# Designing a minibinder against beta-phosphoglucomutase

The target was a bacterial beta-phosphoglucomutase.

Target sequence: MCKAFIFDLDGVITDTAELHFQAWSKLALEENLVFTREINEQLRGISRRDSLDIILAENVRSESQIAKMMERKNDVYLDLLNSITKDDILPGILELLLELNARQIKVVLASASRNARGILLRLGLIPLFDAIADGWSVERSKPAPDVFIHAAGQVGVNANDCVVVEDAQAGVEAGKTAGMKVIGIGPESRVGAADWRVDDTAAINLKQVLEQF

Starting binder sequence: SKQDKKNKKELKRAKKLIKIFRKNYKILSKQSGAEARAKAEENKKGLSPLMLEVATMKESIKKAPPELQKLYDKMLEEHKKVYVGFKDLLDQ

This is the structural model for those sequences.
Amino acid sequence: MCKAFIFDLDGVITDTAELHFQAWSKLALEENLVFTREINEQLRGISRRDSLDIILAENVRSESQIAKMMERKNDVYLDLLNSITKDDILPGILELLLELNARQIKVVLASASRNARGILLRLGLIPLFDAIADGWSVERSKPAPDVFIHAAGQVGVNANDCVVVEDAQAGVEAGKTAGMKVIGIGPESRVGAADWRVDDTAAINLKQVLEQF
Amino acid sequence: SKQDKKNKKELKRAKKLIKIFRKNYKILSKQSGAEARAKAEENKKGLSPLMLEVATMKESIKKAPPELQKLYDKMLEEHKKVYVGFKDLLDQ
């Protein structure tokens, strides 16, 4: 029987992509760098450093300057996070979390973000989570399964009793590699390897998932 | 403590409210049709913020006397049972 749900943060619980875009836009403007929504699409699923390397393009900066630029971007992003409220919870997610709690299924966050706990706090969701596995917890990133295995360990649940909720191809792969079942949110081309696929967060059908588990 | 008094007051309020939702569940579980289904959905939605309010006490309750911890656990379990009841009814 299903004993735990493990959620990714971005694109699942809330969408911080626009806040990241705004923070990069502010940095780029200050540094006289070209940054557009088209360039931003190239940043999907890559690290902060690799993102900055793309934004820099042919412009050269020292490692010290790069470190300061990443810090400034992060500071702007953190300021934008202060405007997050419970209204930023993605559709259907609050109801799903409440139902999982009511059915005594463990609820765990597994996120690469160092800001995961703070974001959950601003969304008002901390009380609904049994554990948080964040970017401080594991060495290898998705598609390696490490964060999901760690998340299951924090609540004492075997991998084959877990469901992962993900919207990224690398995250779906990580969940499957961990030996877990996966709900994929998004198009078949991105999340088709998942055990269940839905177009958006509101379409997650817990009854179906639990019956087919 | 002042926090303990606040939590106890909130749990007494939650106890009063859950009795209403439980009574509504017993009535609606015996009914059928679109109106009964709409009322069941309305009740589930109304119960959601109450469940979240009770959940937010979790950390402060850990520091509370055992008697208050036991009251909290009982209230939390009752809220979960009624919520699942409405959800199962709606999933039929």

All structures and binding outcomes described here were computed, and none was measured experimentally.

## The target's R103 and the binder's second helix

The first candidate was D88->E, on the binder's third helix, where the aspartate formed a salt bridge with the target's R103. It was predicted to bind far worse, and the starting design remained the parent sequence. No reliable bound structure emerged. Glutamate keeps the negative charge but is one methylene longer, which suggested that the reach of the side chain mattered here.

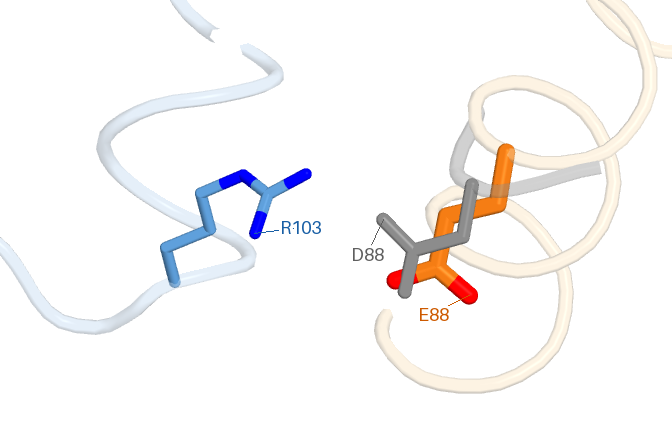
D88->E beside the target's R103, with the old side chain in gray, the new one in orange and target residues in blue. The close-ups each come from a single predicted structure, whose polar contacts are dashed; only those that persist from model to model count as bonds in the text.

On helix 2, S48->D replaced a serine that only grazed the target's L98. This candidate came out ahead in the prediction and became the parent sequence. The aspartate packed against L98, and the binder's M51 gained contacts with the target's N101 and A102. D48 also lay near the target's E95, a pairing of like charges that would normally be unfavorable. A closer fit of helix 2 may have outweighed that repulsion.

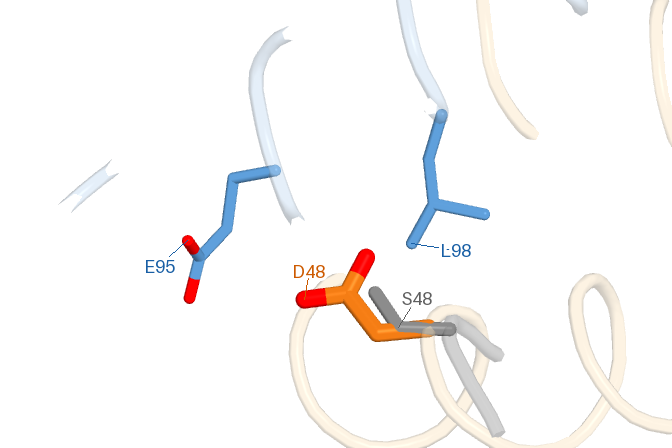
S48->D with the target's E95 and L98.

Next came M51->L, at the methionine now resting on the target's L98, N101 and A102. The replacement was expected to hurt binding badly and was dropped.

Leucine touched the same target residues, but contacts elsewhere changed. The binder's K58 gained a salt bridge with the target's D130, and its K80 packed on R103. Meanwhile, helix 3 lost the packing of Y83 on L98, the packing of V84 on A102 and the salt bridge from K87 to E99. A branched leucine probably could not settle where the flexible methionine had without disturbing the neighboring helix.

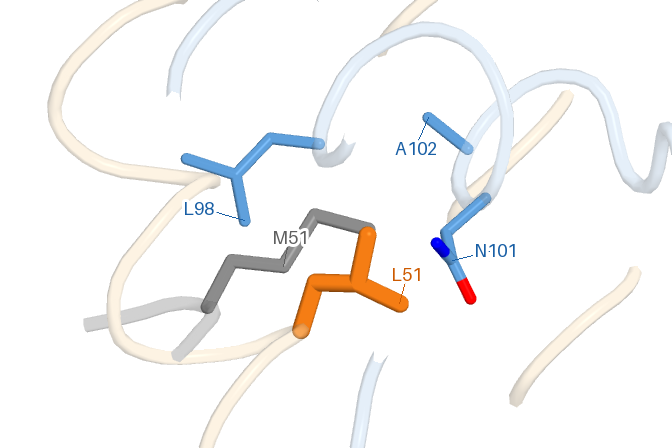
M51->L against the target's L98, N101 and A102.

E41->K reversed the charge of a helix 2 residue that had no lasting contact with the target. Binding was predicted to diminish, so E41 stayed. The lysine made no lasting contact either, leaving the result unexplained by the interface. One possibility was that an already lysine-rich binder tolerated more positive charge poorly.

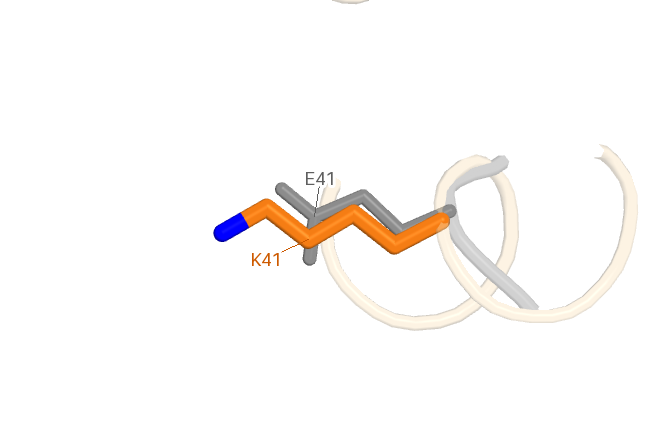
E41->K, with no target residue near enough to be drawn.

## Helix 3 along the target's L98 to Q104

K80->I changed a helix 3 lysine that lay against the target's A102. The candidate fell far behind the parent sequence in the prediction, and no dependable pose was found for it. Lysine can pack with its hydrocarbon stem while keeping its charged tip in water. Isoleucine has no polar tip and is bulky near the backbone, and either difference could have been responsible.

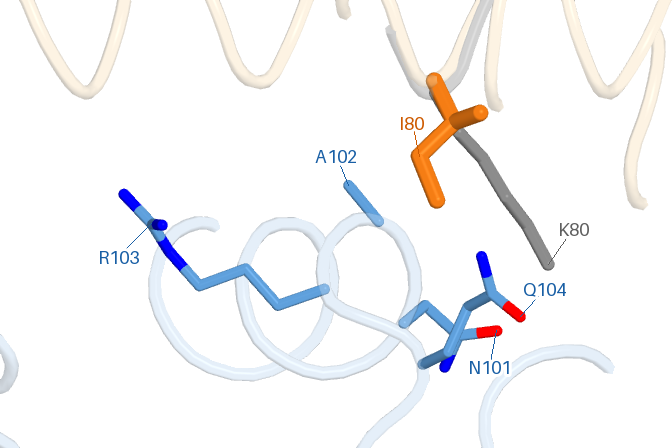
K80->I, overlaid on the earlier design's pose, with the target's N101, A102, R103 and Q104.

The binder's Y83, also on helix 3, stretched across the target's L98, E99 and A102. Replacing it in Y83->L was predicted to be strongly deleterious. The complex could no longer be modelled with confidence. Leucine is hydrophobic, but it likely lacked the breadth of an aromatic ring needed to cover this part of the target helix.

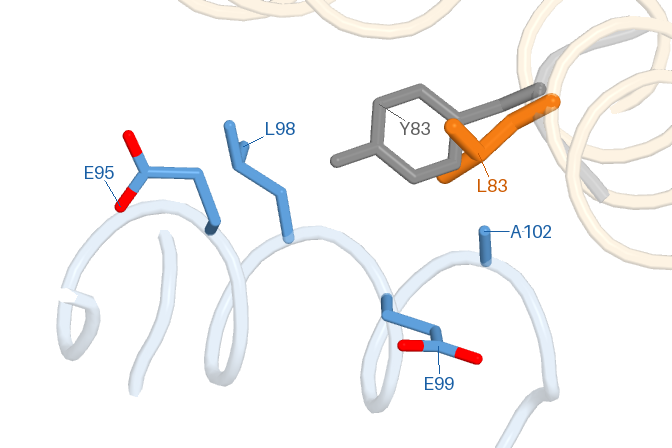
Y83->L, overlaid on the earlier design's pose, with the target's E95, L98, E99 and A102.

Y83->K put a long, positively charged side chain in place of the same ring. Much worse binding was predicted, and the tyrosine was kept. The binder adopted a different pose, in which K83 had no persistent contact with the target. Although the target's E99 might have offered a salt bridge, charge seemed to be no substitute for the ring's packing.

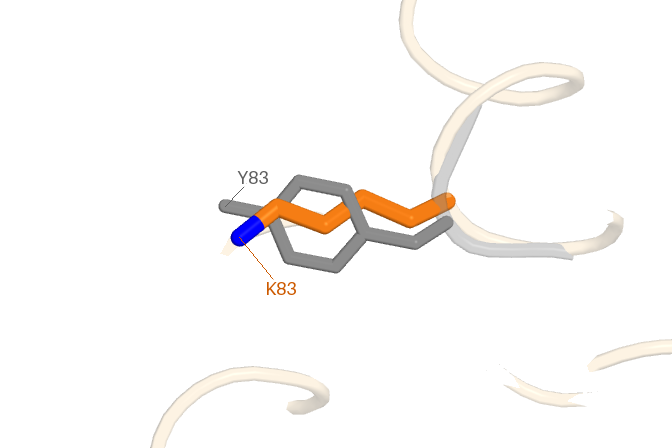
Y83->K, with the old binder overlaid on the new pose and no target residue near enough to be drawn.

In K80->R, the lysine on the target's A102 gave way to the other long, basic residue. This was predicted to be neutral, and the parent sequence kept its lysine. Arginine still packed on A102, added a hydrogen bond to the backbone of the target's N101, and both packed against and hydrogen-bonded to Q104. Those additions brought no clear gain, perhaps because exposed polar groups must give up bonds to water to make them.

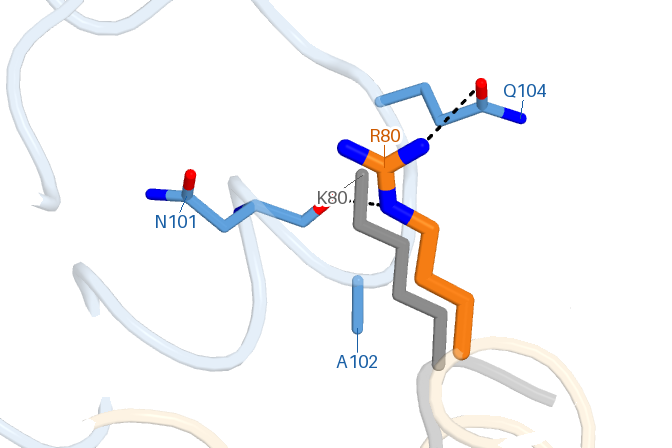
R80 from the K80->R replacement, with the target's N101, A102 and Q104.

D88->Q returned to the aspartate paired with the target's R103, this time with an uncharged amide. It was expected to hurt a great deal and was set aside. As with glutamate, no trustworthy pose resulted. Both replacements were longer than aspartate, and glutamine also removed the charge, so a short acidic side chain appeared to suit R103 best.

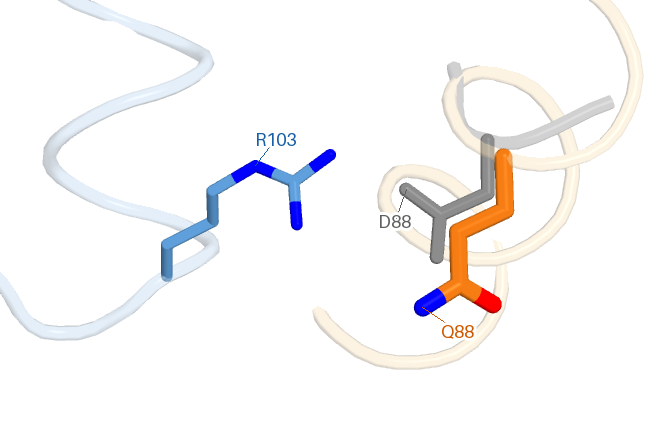
D88->Q, overlaid on the earlier design's pose, with the target's R103.

## Both helices around the target's L98 and A102

Back on helix 2, D48->W placed a large aromatic residue where the aspartate touched the target's L98 and sat close to E95. The prediction put this candidate well behind, by a large margin, and D48 was retained.

Tryptophan packed on both E95 and L98, but the binder shifted. Its K58 picked up a hydrogen bond to the target's N101, plus packing and a salt bridge with D130. At the same time, M51 left N101 and A102, and Y83 left L98. The ring was probably too large for this spot, relieving the charge repulsion at the cost of more valuable packing.

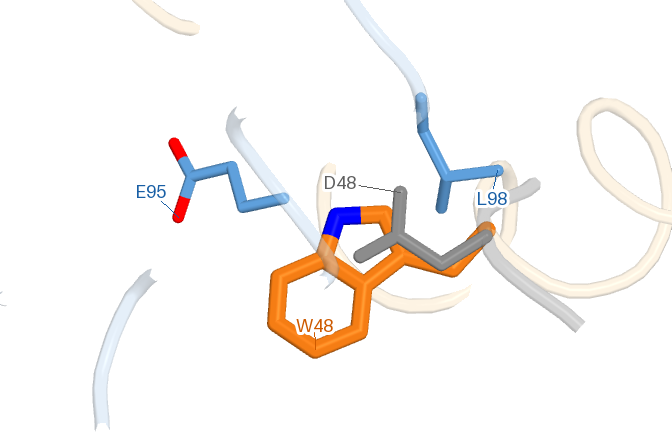
D48->W with the target's E95 and L98.

K80->M exchanged the lysine against the target's A102 for a similarly long, unbranched but uncharged side chain. It was predicted to diminish binding sharply, with no convincing bound arrangement, and was not kept. Branching alone therefore seemed insufficient to explain the isoleucine result. Since arginine had been tolerated, the charged, polar end of the side chain likely mattered.

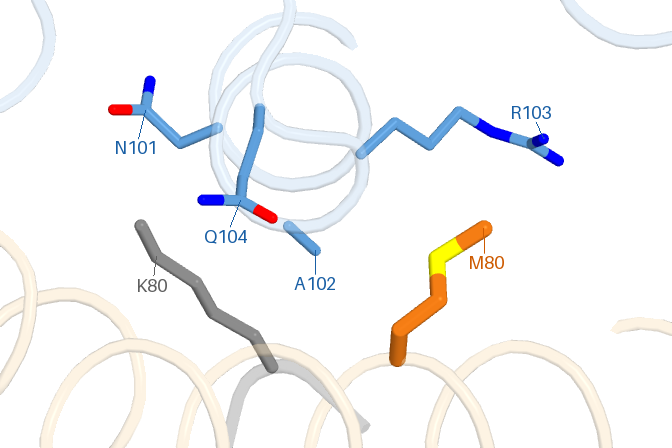
K80->M with the target's N101, A102, R103 and Q104.

With Y83->M, a flexible hydrophobic chain replaced the ring covering the target's L98, E99 and A102. This candidate was predicted to bind far worse than the parent sequence. Again the binder could not be placed reliably. Leucine, lysine and methionine together pointed to a need for tyrosine's broad, rigid shape, though they did not separate the role of its ring from that of its hydroxyl.

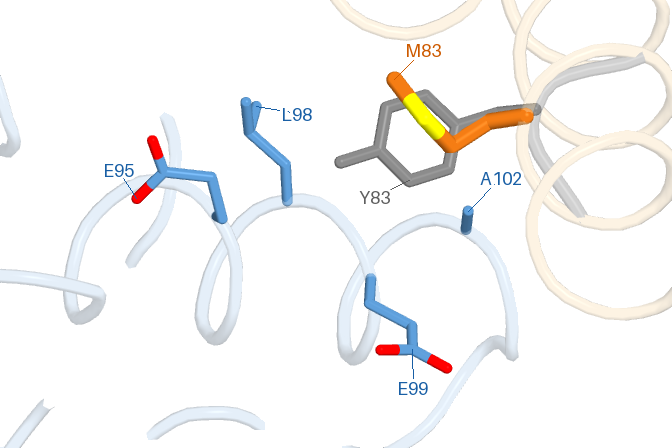
Y83->M, overlaid on the earlier design's pose, with the target's E95, L98, E99 and A102.

H79->V altered a helix 3 histidine that made no sustained contact with the target. The replacement was predicted to boost binding, and the binder carrying S48->D + H79->V became the parent sequence. Valine did not engage the target either, so direct contacts could not account for the gain. It may have improved the binder's internal packing and steadied the helix bearing K80 and Y83.

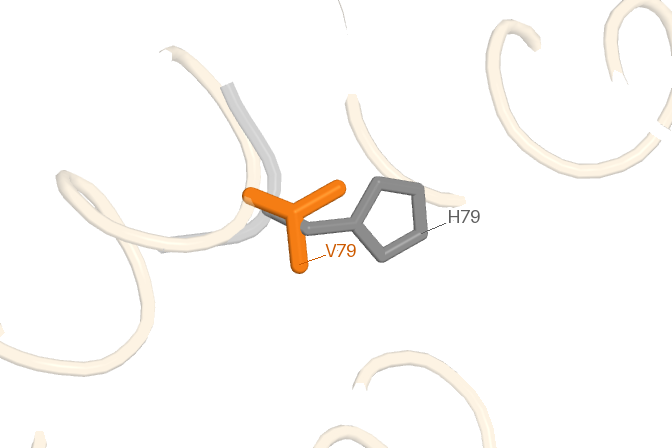
H79->V, with no target residue near enough to be drawn.

## Helix 2 near the target's P127

The binder's K58 had hydrogen-bonded to the backbone of the target's P127 in the starting design, but by now only brushed P127 and D130. K58->V came out about level in the prediction and was not carried forward. Valine made no regular contact with the target. Elsewhere, the binder's E59 packed on P127, E77 hydrogen-bonded to Q104, and K80 packed on N101. Either the lysine had contributed little or these contacts made up for its loss.

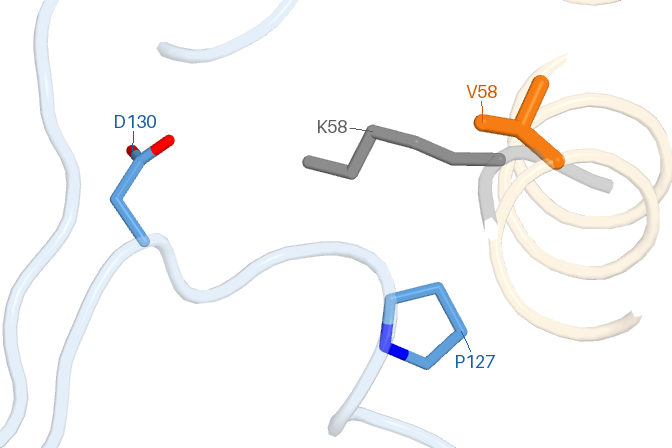
K58->V with the target's P127 and D130.

T56->S removed a methyl group from the binder threonine that rested on the target's P127. It was expected neither to help nor to hurt, and the parent sequence stayed as it was. Serine also packed on the proline, suggesting that the methyl group was dispensable.

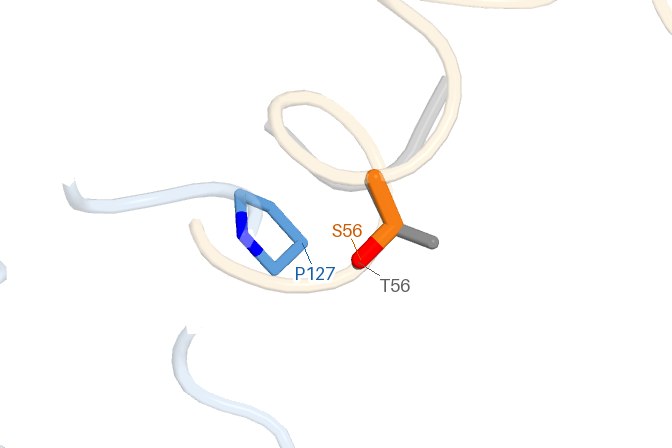
T56->S with the target's P127.

## Helix 3 and the binder's C-terminus

K80->T put a short, polar residue in place of the lysine on the target's A102. It was predicted to be deleterious, though less severely than isoleucine or methionine, and was dropped. Threonine kept the A102 contact, so that contact alone was apparently not enough. The series was consistent with a long basic residue being best, a small polar one costing something, and a hydrophobic one costing much more.

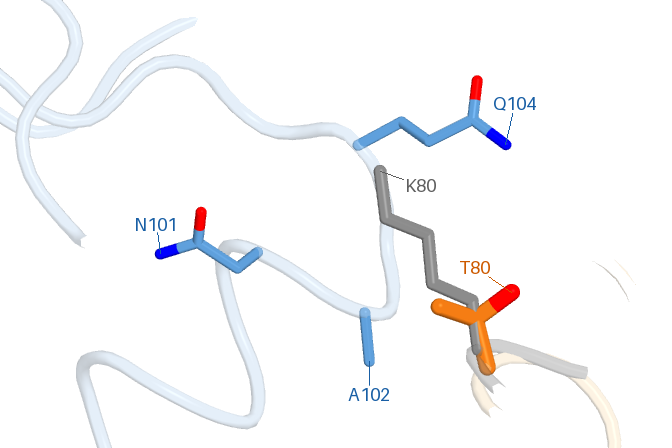
K80->T with the target's N101, A102 and Q104.

Farther along helix 3, K87->N replaced a lysine that both packed against the target's E99 and formed a salt bridge with it. Worse binding was predicted, so K87 remained. Asparagine still packed on E99, but offered a neutral hydrogen bond in place of the ion pair. The backbone hydrogen bond between the binder's D91 and the target's K207 also disappeared. Losing the charge and reach of lysine probably loosened this end of the helix.

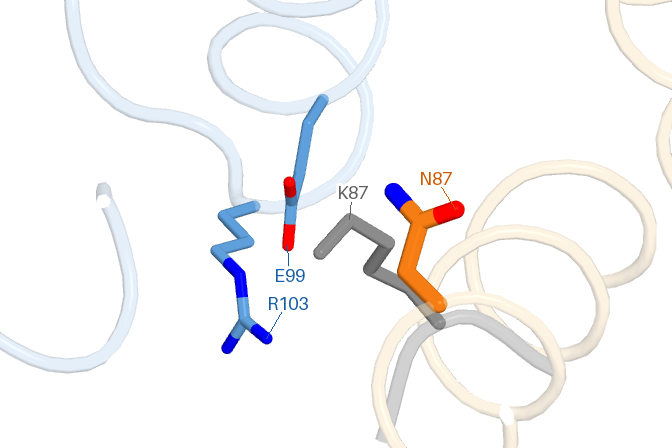
K87->N with the target's E99 and R103.

Q92->N shortened the binder's C-terminal residue, which lay outside the helix and only skimmed the target's K207. The change was predicted to be neutral and was not adopted. Asparagine touched K207 just as lightly, as might be expected for a similar amide at a chain end.

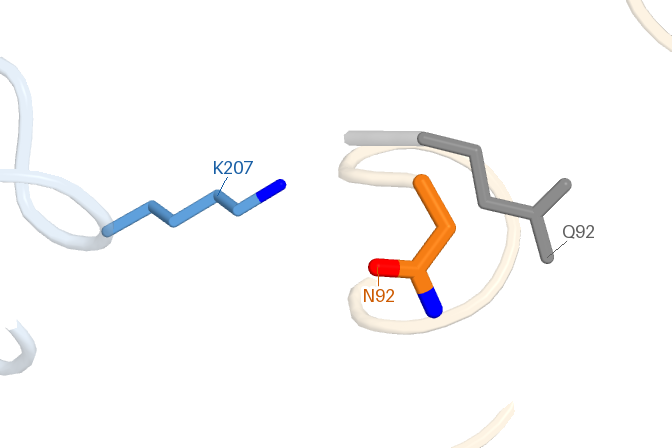
Q92->N with the target's K207.

## The interface as a whole

The best design carried S48->D + H79->V. It was predicted to bind far better than the starting design, and its interface was modelled with confidence.

Final binder sequence: SKQDKKNKKELKRAKKLIKIFRKNYKILSKQSGAEARAKAEENKKGLDPLMLEVATMKESIKKAPPELQKLYDKMLEEVKKVYVGFKDLLDQ

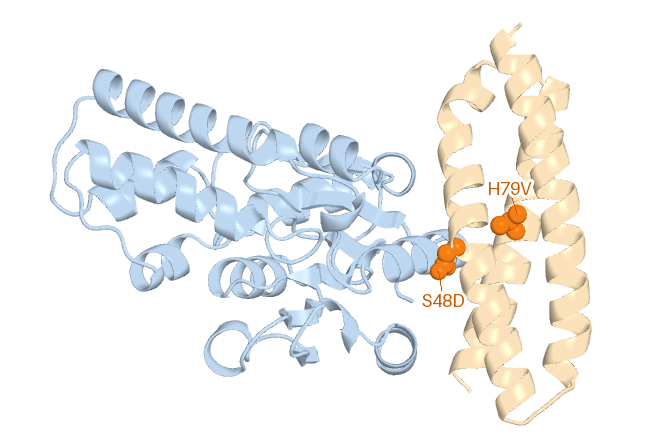
The whole final complex, with the target in pale blue, the binder in pale orange and the side chains that differ from the start as orange spheres.

The predictions favored a binder that fitted closely over the target's L98, E99, N101 and A102. On the binder, that meant a flexible methionine at 51 and a broad tyrosine at 83, with a modestly sized aspartate at 48 despite the nearby target E95. Around this patch, they favored a long basic residue at 80, lysine at 87 to pair with the target's E99, and aspartate specifically at 88 to pair with R103. Away from the contact surface, valine at 79 and glutamate at 41 were preferred over the alternatives tried.

The binder's L52 on the target's L128, V84 on A102 and R103, and D91 on K207 also belonged to the final interface, but were never replaced, so their importance remained untested. Binder positions 56, 58 and 92 each tolerated the replacement tried there.

The predictions argued against a bulky ring at 48, leucine at 51, uncharged residues at 80 or 87, nonaromatic residues at 83 and longer side chains at 88. They also gave little reason to chase extra contacts with the target's Q104 or D130, which brought no clear benefit and in some candidates accompanied a loss of packing on L98 and A102.